Engineer: The binder covers a sheet face and a nearby helix on a DUF3887 domain-containing protein from Deinococcus.

The target is MALALALLVASPAAGAQSAAPVPNRPAATPSTRTPAEQTAFTRGHALMAEFLALKVERLWNAFTPDVQAQYGSLAGFTAFRKTGFEQYGKETRVVRERTFTQGGEALYVRSSIYEKFPDQVWAFVMGFTGEKITSFGVLLEDERTDDPVALGD

The starting 71-residue minibinder is MKLEDLLKSLEFNGFDFTVYDDPDAKEATVEIKLKNGTTQPVPLPKEPSEDYDILVIINASGIKVYYIPKD

Co-folded model of the target and the binder:
């Protein structure tokens, strides 16, 4: 049992790349997330999973008043989510999850395909400033016309 | 992202807008009606960018435009 796990340890190249300020190493690339981006990923992933499961209260409470005003109330935000679920169905595939920094916000971006529109990739974006969500929205990232990659095939 | 796809995003979010398309310009002006009844123009590219998608967010403070890097 321990020997099967040790096969992964047979790649000691990680040690050869560990020397402090070794630039552009594959294992420790400069593209690793900042602390704020890591937090945005962890929180964004969890809050989006709740949002997609129609559990919107924690996401709503993380919004600044500015973002809350976009939906009017928790009831308005709940209705927005329910309408989206009715029109688009369940998330069927997560295409990618990304973080980056823009305009003082750490952004979490979740790009997915939804049940009723298999030819479209929609991206939800959460912008974090400290503990609060200062932006929230969705965009049509991609649309294929006649030859989508078959999901589940 | 094509301008058409961006406009679909605005429609999905329930925004009223009018497109002013100058054929000689690289950008269209999309006038978005805010919930307070005022209209704000947002210049949006007519041609897809190879580097970015565009997200428009409207809140009580106004309109924010984000440039979301493509993979």
């Amino acid at each position: 049992m321990a020997l099967a796990l040790a096969l992964l340890v047979a790649s000691p190249a990680a040690g050869a790349q560990s020397a402090a300020p070794v630039p552009n190493r594959p294992a420790a690339t400069p593209s690793t997330r900042t602390p704020a981006e890591q937090t945005a990923f962890t929180r964004g992933h969890a809050l989006m999973a709740e949002f997609l499961a129609l559990k919107v209260e924690r996401l709503w409470n993380a919004f600044t008043p500015d973002v809350q005003a976009q939906y009017g109330s928790l009831a308005g935000f709940t209705a927005f989510r329910k309408t989206g679920f009715e029109q688009y169905g369940k998330e069927t595939r997560v295409v990618r999850e990304r973080t980056f920094t823009q305009g003082g916000e750490a952004l979490y971006v979740r790009s997915s395909i939804y049940e009723k529109f298999p030819d479209q990739v929609w991206a939800f974006v959460m912008g974090f400033t400290g503990e609060k969500i200062t932006s929230f929205g969705v965009l049509l990232e991609d649309e294929r016309t006649d030859d989508p990659v078959a999901l589940g095939d | 992202m094509k301008l058409e796809d961006l406009l679909k995003s605005l429609e999905f979010n329930g925004f009223d807008f009018t497109v002013y398309d100058d054929p000689d310009a690289k950008e269209a002006t999309v006038e978005i009606k805010l919930k307070n009844g005022t209209t704000q123009p947002v210049p949006l590219p007519k041609e897809p960018s190879e580097d970015y998608d565009i997200l428009v967010i409207i809140n009580a403070s106004g309109i924010k435009v984000y440039y979301i890097p493509k993979d």

What is that surface like?

Analyst: Hydrophobic target residues, including F100, L107, V125 and L139, lie among charged ones such as R98, E105 and E143. The binder meets them with its first helix and strands 4 and 5. All structures and binding effects here are computed, and only experiments could confirm them.

Engineer: Take binder edits K to Q at position 64 and P to W at position 69.

Analyst: In strand 5, K64 forms a salt bridge with target E105, while P69 touches target F100 and hydrogen-bonds through its backbone to target R98. The mutant is expected to hurt. No reliable pose emerges, so neither edit can be singled out.

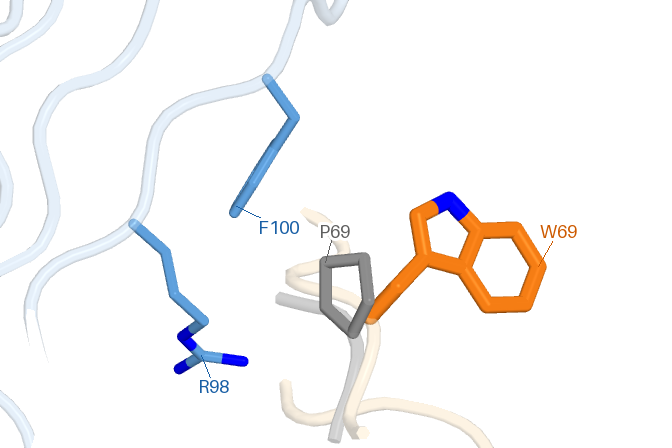
P to W at position 69, overlaid on the earlier pose, with the old side chain gray, the new orange, and target R98 and F100 blue. Dashes in these pictures mark polar contacts in a single prediction; the description keeps to bonds found in a majority of the models.

Engineer: What about M to D at position 1 and Y to F at position 66?

Analyst: M1 touches target L139. Y66, in strand 5, lies against target E105, L107 and S135, hydrogen-bonding to both polar residues. The pair is predicted to stabilize the complex and becomes the running best. F66 keeps the packing without those bonds, and D1 has no lasting partner. The shifted pose lets binder D53 bond to the backbone of target D142, which may contribute.

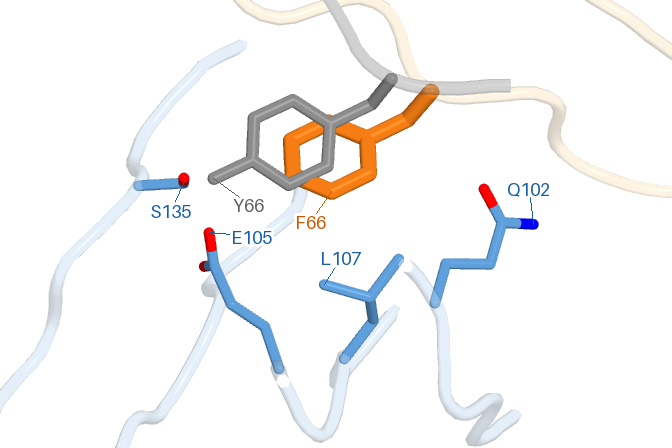
Y to F at position 66, with target Q102, E105, L107 and S135.

Engineer: And I to V at position 54, with F back to Y at position 66?

Analyst: I54, in strand 4, grazes target L139, and F66 has the packing just described. Predicted affinity is about unchanged, so the running best stays. Tyrosine regains both hydrogen bonds while binder D53 loses its bond, possibly an even trade.

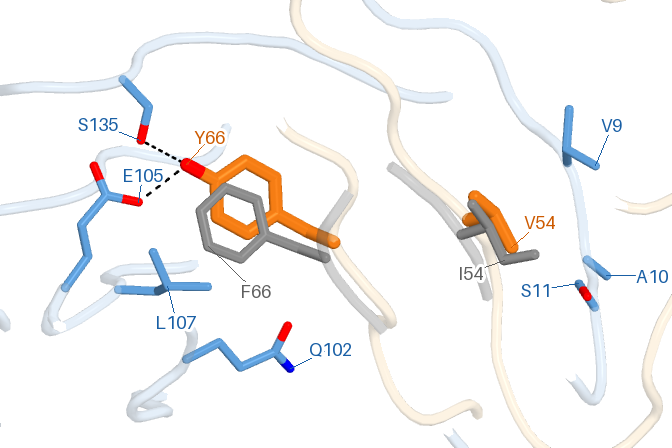
I to V at position 54 and F to Y at position 66, with target V9, S11, E105 and S135.

Engineer: S to E at position 9 and E to D at position 11?

Analyst: Neither helix residue has a steady partner in the running best. The mutant is computed to be neutral and is left behind. The replacements find no partners either, which probably explains it.

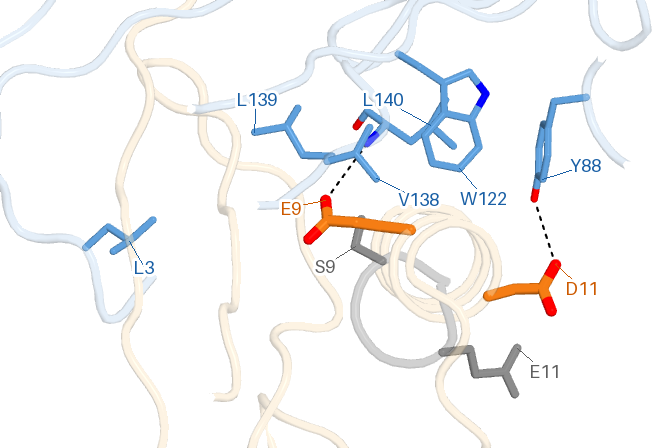
S to E at position 9 and E to D at position 11, with target W122, L139 and L140.

Engineer: How about N to D at position 13 and K to W at position 70?

Analyst: Helix residue N13 brushes target A4, and loop residue K70 pairs with target D142. Little change is expected, and neither edit is kept. D13 is unengaged, while W70 lies against target D142 and R144 and bonds through its backbone to the latter, perhaps offsetting the lost salt bridge.

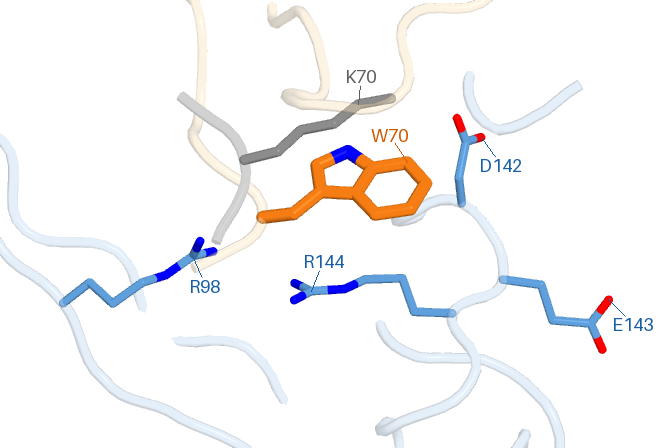
K to W at position 70, with target D142 and R144.

Engineer: G to W at position 14 and F to Q at position 66?

Analyst: G14 is a loop residue without steady contact, whereas F66 rests on target E105, L107 and S135. This is expected to reduce affinity sharply, and it yields no dependable pose. Losing either the ring's packing or glycine's flexibility could be responsible.

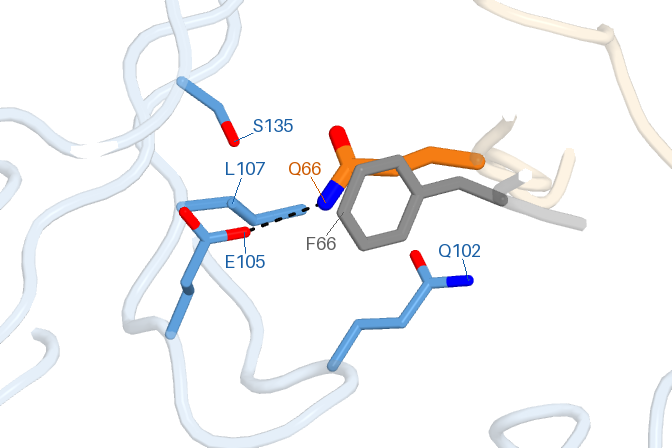
F to Q at position 66, with target E105, L107 and S135.

Engineer: Consider E to V at position 11 and D to N at position 71.

Analyst: E11 has no regular partner, and terminal D71 forms salt bridges with target R96 and R98. Predicted stability hardly moves, so the running best stands. V11 stays unengaged, and N71 makes only a backbone hydrogen bond to R98. The bridges seem dispensable, although new contacts with target A10 and S11 may compensate.

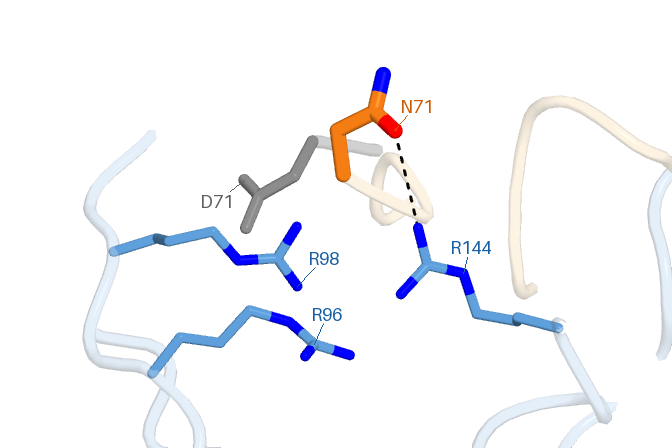
D to N at position 71, with target R96 and R98.

Engineer: P to F at position 48 and P to D at position 69?

Analyst: Loop residue P48 skims target D142, and P69 meets target F100 and R98. The mutant is computed to be unfavorable and cannot be placed with confidence. Both replacements of P69 accompany setbacks, suggesting that proline's shape suits this spot, though neither comes alone.

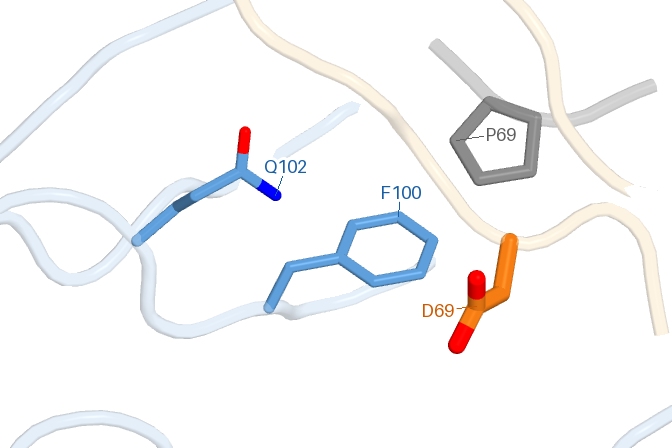
P to D at position 69, with target F100 and Q102.

Engineer: What of I to N at position 54 and K to M at position 64?

Analyst: I54 scarcely reaches target L139. K64 pairs with target E105 and hydrogen-bonds to target S135 and the T134 backbone. The edits are predicted to destabilize the complex greatly, leaving no trustworthy pose. Methionine, like glutamine earlier, lacks lysine's charge, which may matter. A polar residue at 54 could also disturb the binder's fold.

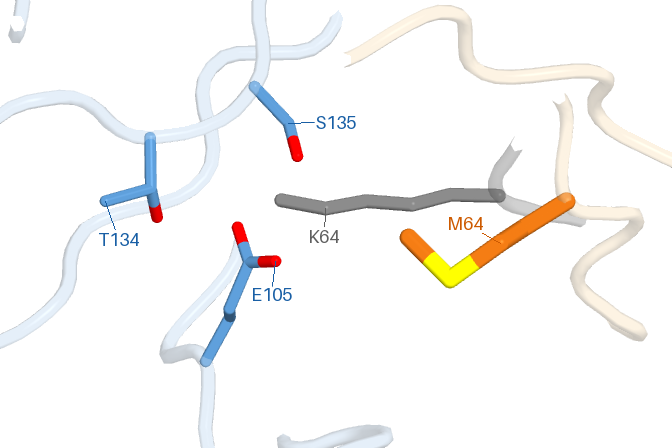
K to M at position 64, overlaid on the earlier pose, with target E105, T134 and S135.

Engineer: D to N at position 53 and F to P at position 66?

Analyst: D53, in strand 4, touches target L139 and E141 and bonds to the D142 backbone, close to both acids. F66 still covers target E105, L107 and S135. Computed affinity is about level, and the edits are not retained. N53 keeps its contacts, while P66 merely grazes target Q102. Relief of charge repulsion might balance the lost packing.

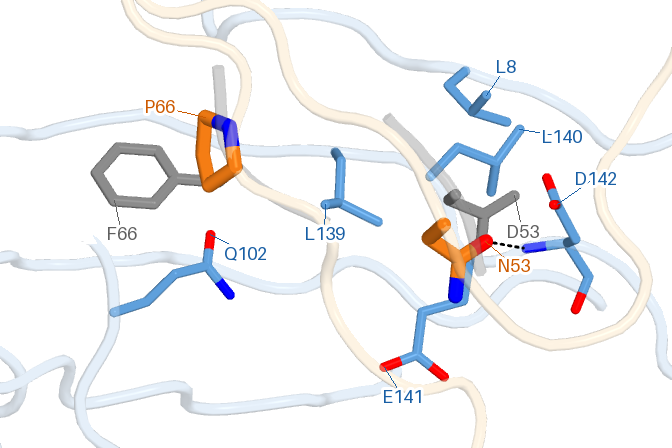
D to N at position 53 and F to P at position 66, with the old binder overlaid on the new pose, and target Q102, E141 and D142.

Engineer: D back to M at position 1, with F to A at position 12?

Analyst: D1 has no steady contact, and helix residue F12 now touches target L3 and A4. The mutant is expected to help greatly and becomes the running best. M1 regains target L139 and bonds through its backbone to target D142. A12 meets target W122, while binder K8 and S9 settle against target L140 and L139. A smaller side chain may let the helix seat better, but methionine could share the credit.

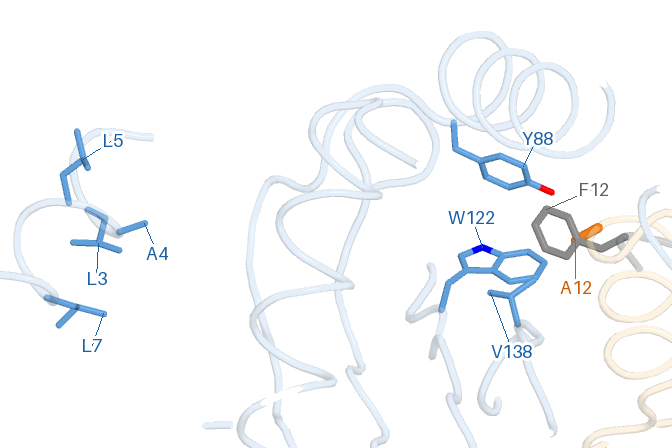
F to A at position 12, with target L3, A4, Y88 and W122.

Engineer: N to Q at position 13 and I to E at position 68?

Analyst: N13 touches target V138 and bonds to its backbone. I68, in strand 5, only brushes target R98, F100 and their neighbors. The pair is expected to enhance affinity and is carried forward. Q13 keeps the bond, and E68 lies against R98 and F100, forming a salt bridge with the arginine. That charge match is a plausible cause, though it is not isolated.

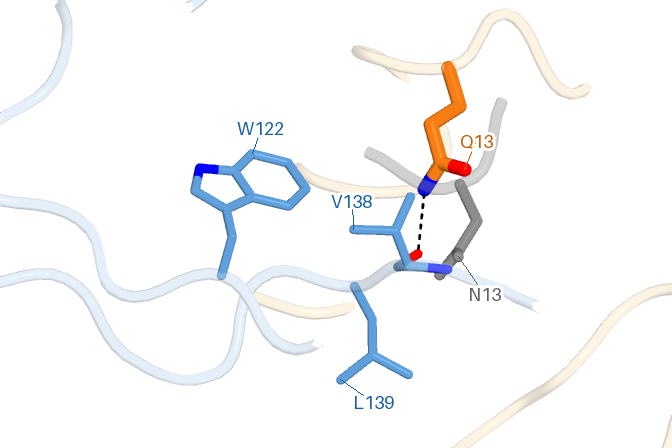
N to Q at position 13, with the old binder overlaid on the new pose, and target W122, V138 and L139.

Engineer: And K to F at position 8, with A to M at position 60?

Analyst: On the helix, K8 touches target L140 and pairs with target E143. Loop residue A60 touches target A69 and bonds through its backbone to target Q70. This is expected to hurt. M60 preserves both contacts, and F8 meets target W122 and L140 but loses the salt bridge. That may be the cost, along with binder S61's lost backbone bond to target D66.

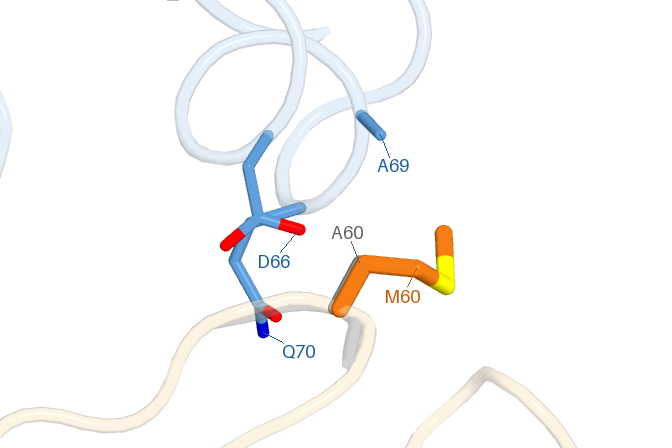
A to M at position 60, with target D66, A69 and Q70.

Engineer: S to Q at position 9 and F to K at position 66?

Analyst: S9 now nestles against target W122, L139 and L140, and F66 spans target F100, Q102, E105, L107 and S135. The mutant is computed to be strongly unfavorable. K66 gains a salt bridge with E105 but covers less surface, Q9 makes only glancing contact, and binder D5 leaves L140. Looser packing at both sites probably outweighs the new charge pair.

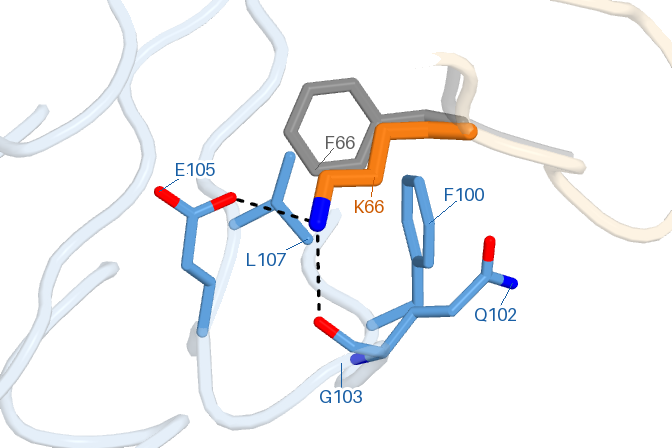
F to K at position 66, with the old binder overlaid on the new pose, and target F100, E105 and L107.

Engineer: How about I to V at position 57 and V to I at position 65?

Analyst: I57, in strand 4, sits on target V125, S135, F136 and G137. V65, in strand 5, just reaches target Q102. No real change is predicted, so the running best holds. V57 gives up only G137 and I65 remains peripheral, so these similar side chains apparently serve equally well.

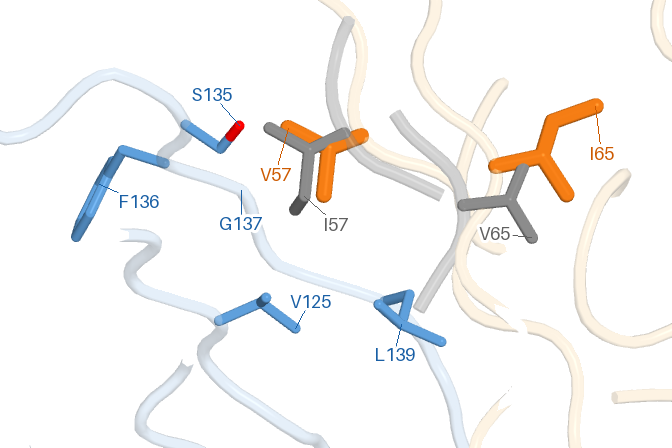
I to V at position 57 and V to I at position 65, with target V125, S135, F136 and G137.

Engineer: S to E at position 9 and I to A at position 57?

Analyst: S9 adjoins target W122, L139 and L140, and I57 covers the patch around target V125. The pair is expected to reduce affinity substantially. A57 loses target V125 and G137, and binder E9 and D5 miss L140. Alanine may be too short. Glutamate at 9 looked harmless earlier, but that position had no steady contact then, so it could contribute here.

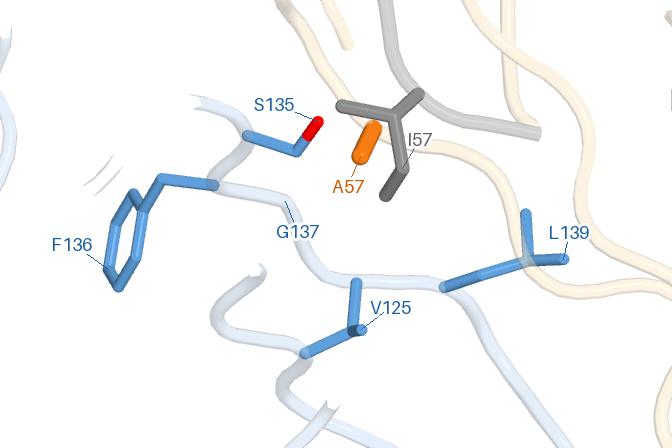
I to A at position 57, with target V125, S135, F136 and G137.

Engineer: K to E at position 35 and F to I at position 66?

Analyst: Loop residue K35 leans on target Q70, and F66 covers the patch around target L107. This is predicted to destabilize the complex severely. E35 loses its contact, I66 retains only target F100 and L107, and binder D5 and K8 leave target L140. Either edit might drive this loosening.

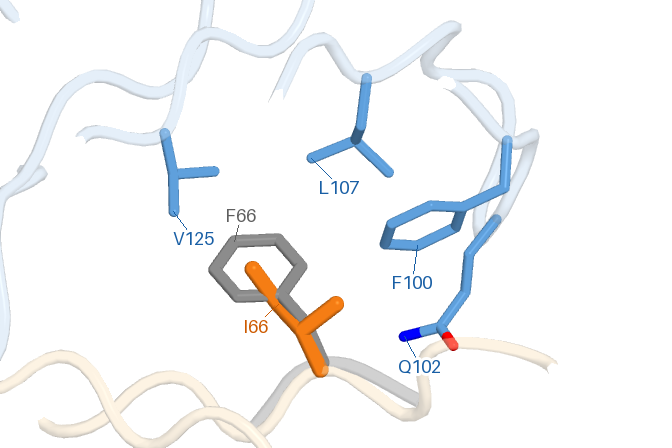
F to I at position 66, with the old binder overlaid on the new pose, and target F100, Q102 and L107.

Engineer: Which design comes out best overall?

Analyst: It carries F to A at position 12, N to Q at position 13, Y to F at position 66 and I to E at position 68. It is computed to be far more favorable than the start, with a confidently predicted interface.

Its sequence is MKLEDLLKSLEAQGFDFTVYDDPDAKEATVEIKLKNGTTQPVPLPKEPSEDYDILVIINASGIKVFYEPKD

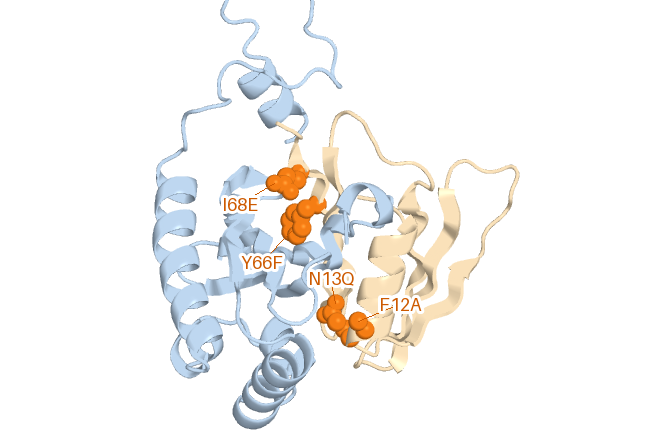
The final complex, with the target pale blue, the binder pale orange and side chains that differ from the start as orange spheres.

Engineer: So what does this target want from a binder?

Analyst: The predictions favor hydrophobic strand residues flanked by matching charges. Binder L55 and isoleucine or valine at 57 cover target V125, and F66 covers target F100 and L107. Binder K64 pairs with target E105, and binder E68 with target R98. On the helix they favor lysine at 8 for target E143, small residues at 9 and 12, and an amide at 13 for the backbone of target V138.

They argue against removing the charge at 8 or 64, replacing P69, shrinking 57 to alanine, or enlarging 9 once it lies against the target. Glutamine, lysine and isoleucine at 66 all accompany large predicted losses, although tyrosine and proline there appear in neutral mutants. Because every edit comes paired with another, each of these preferences remains an inference.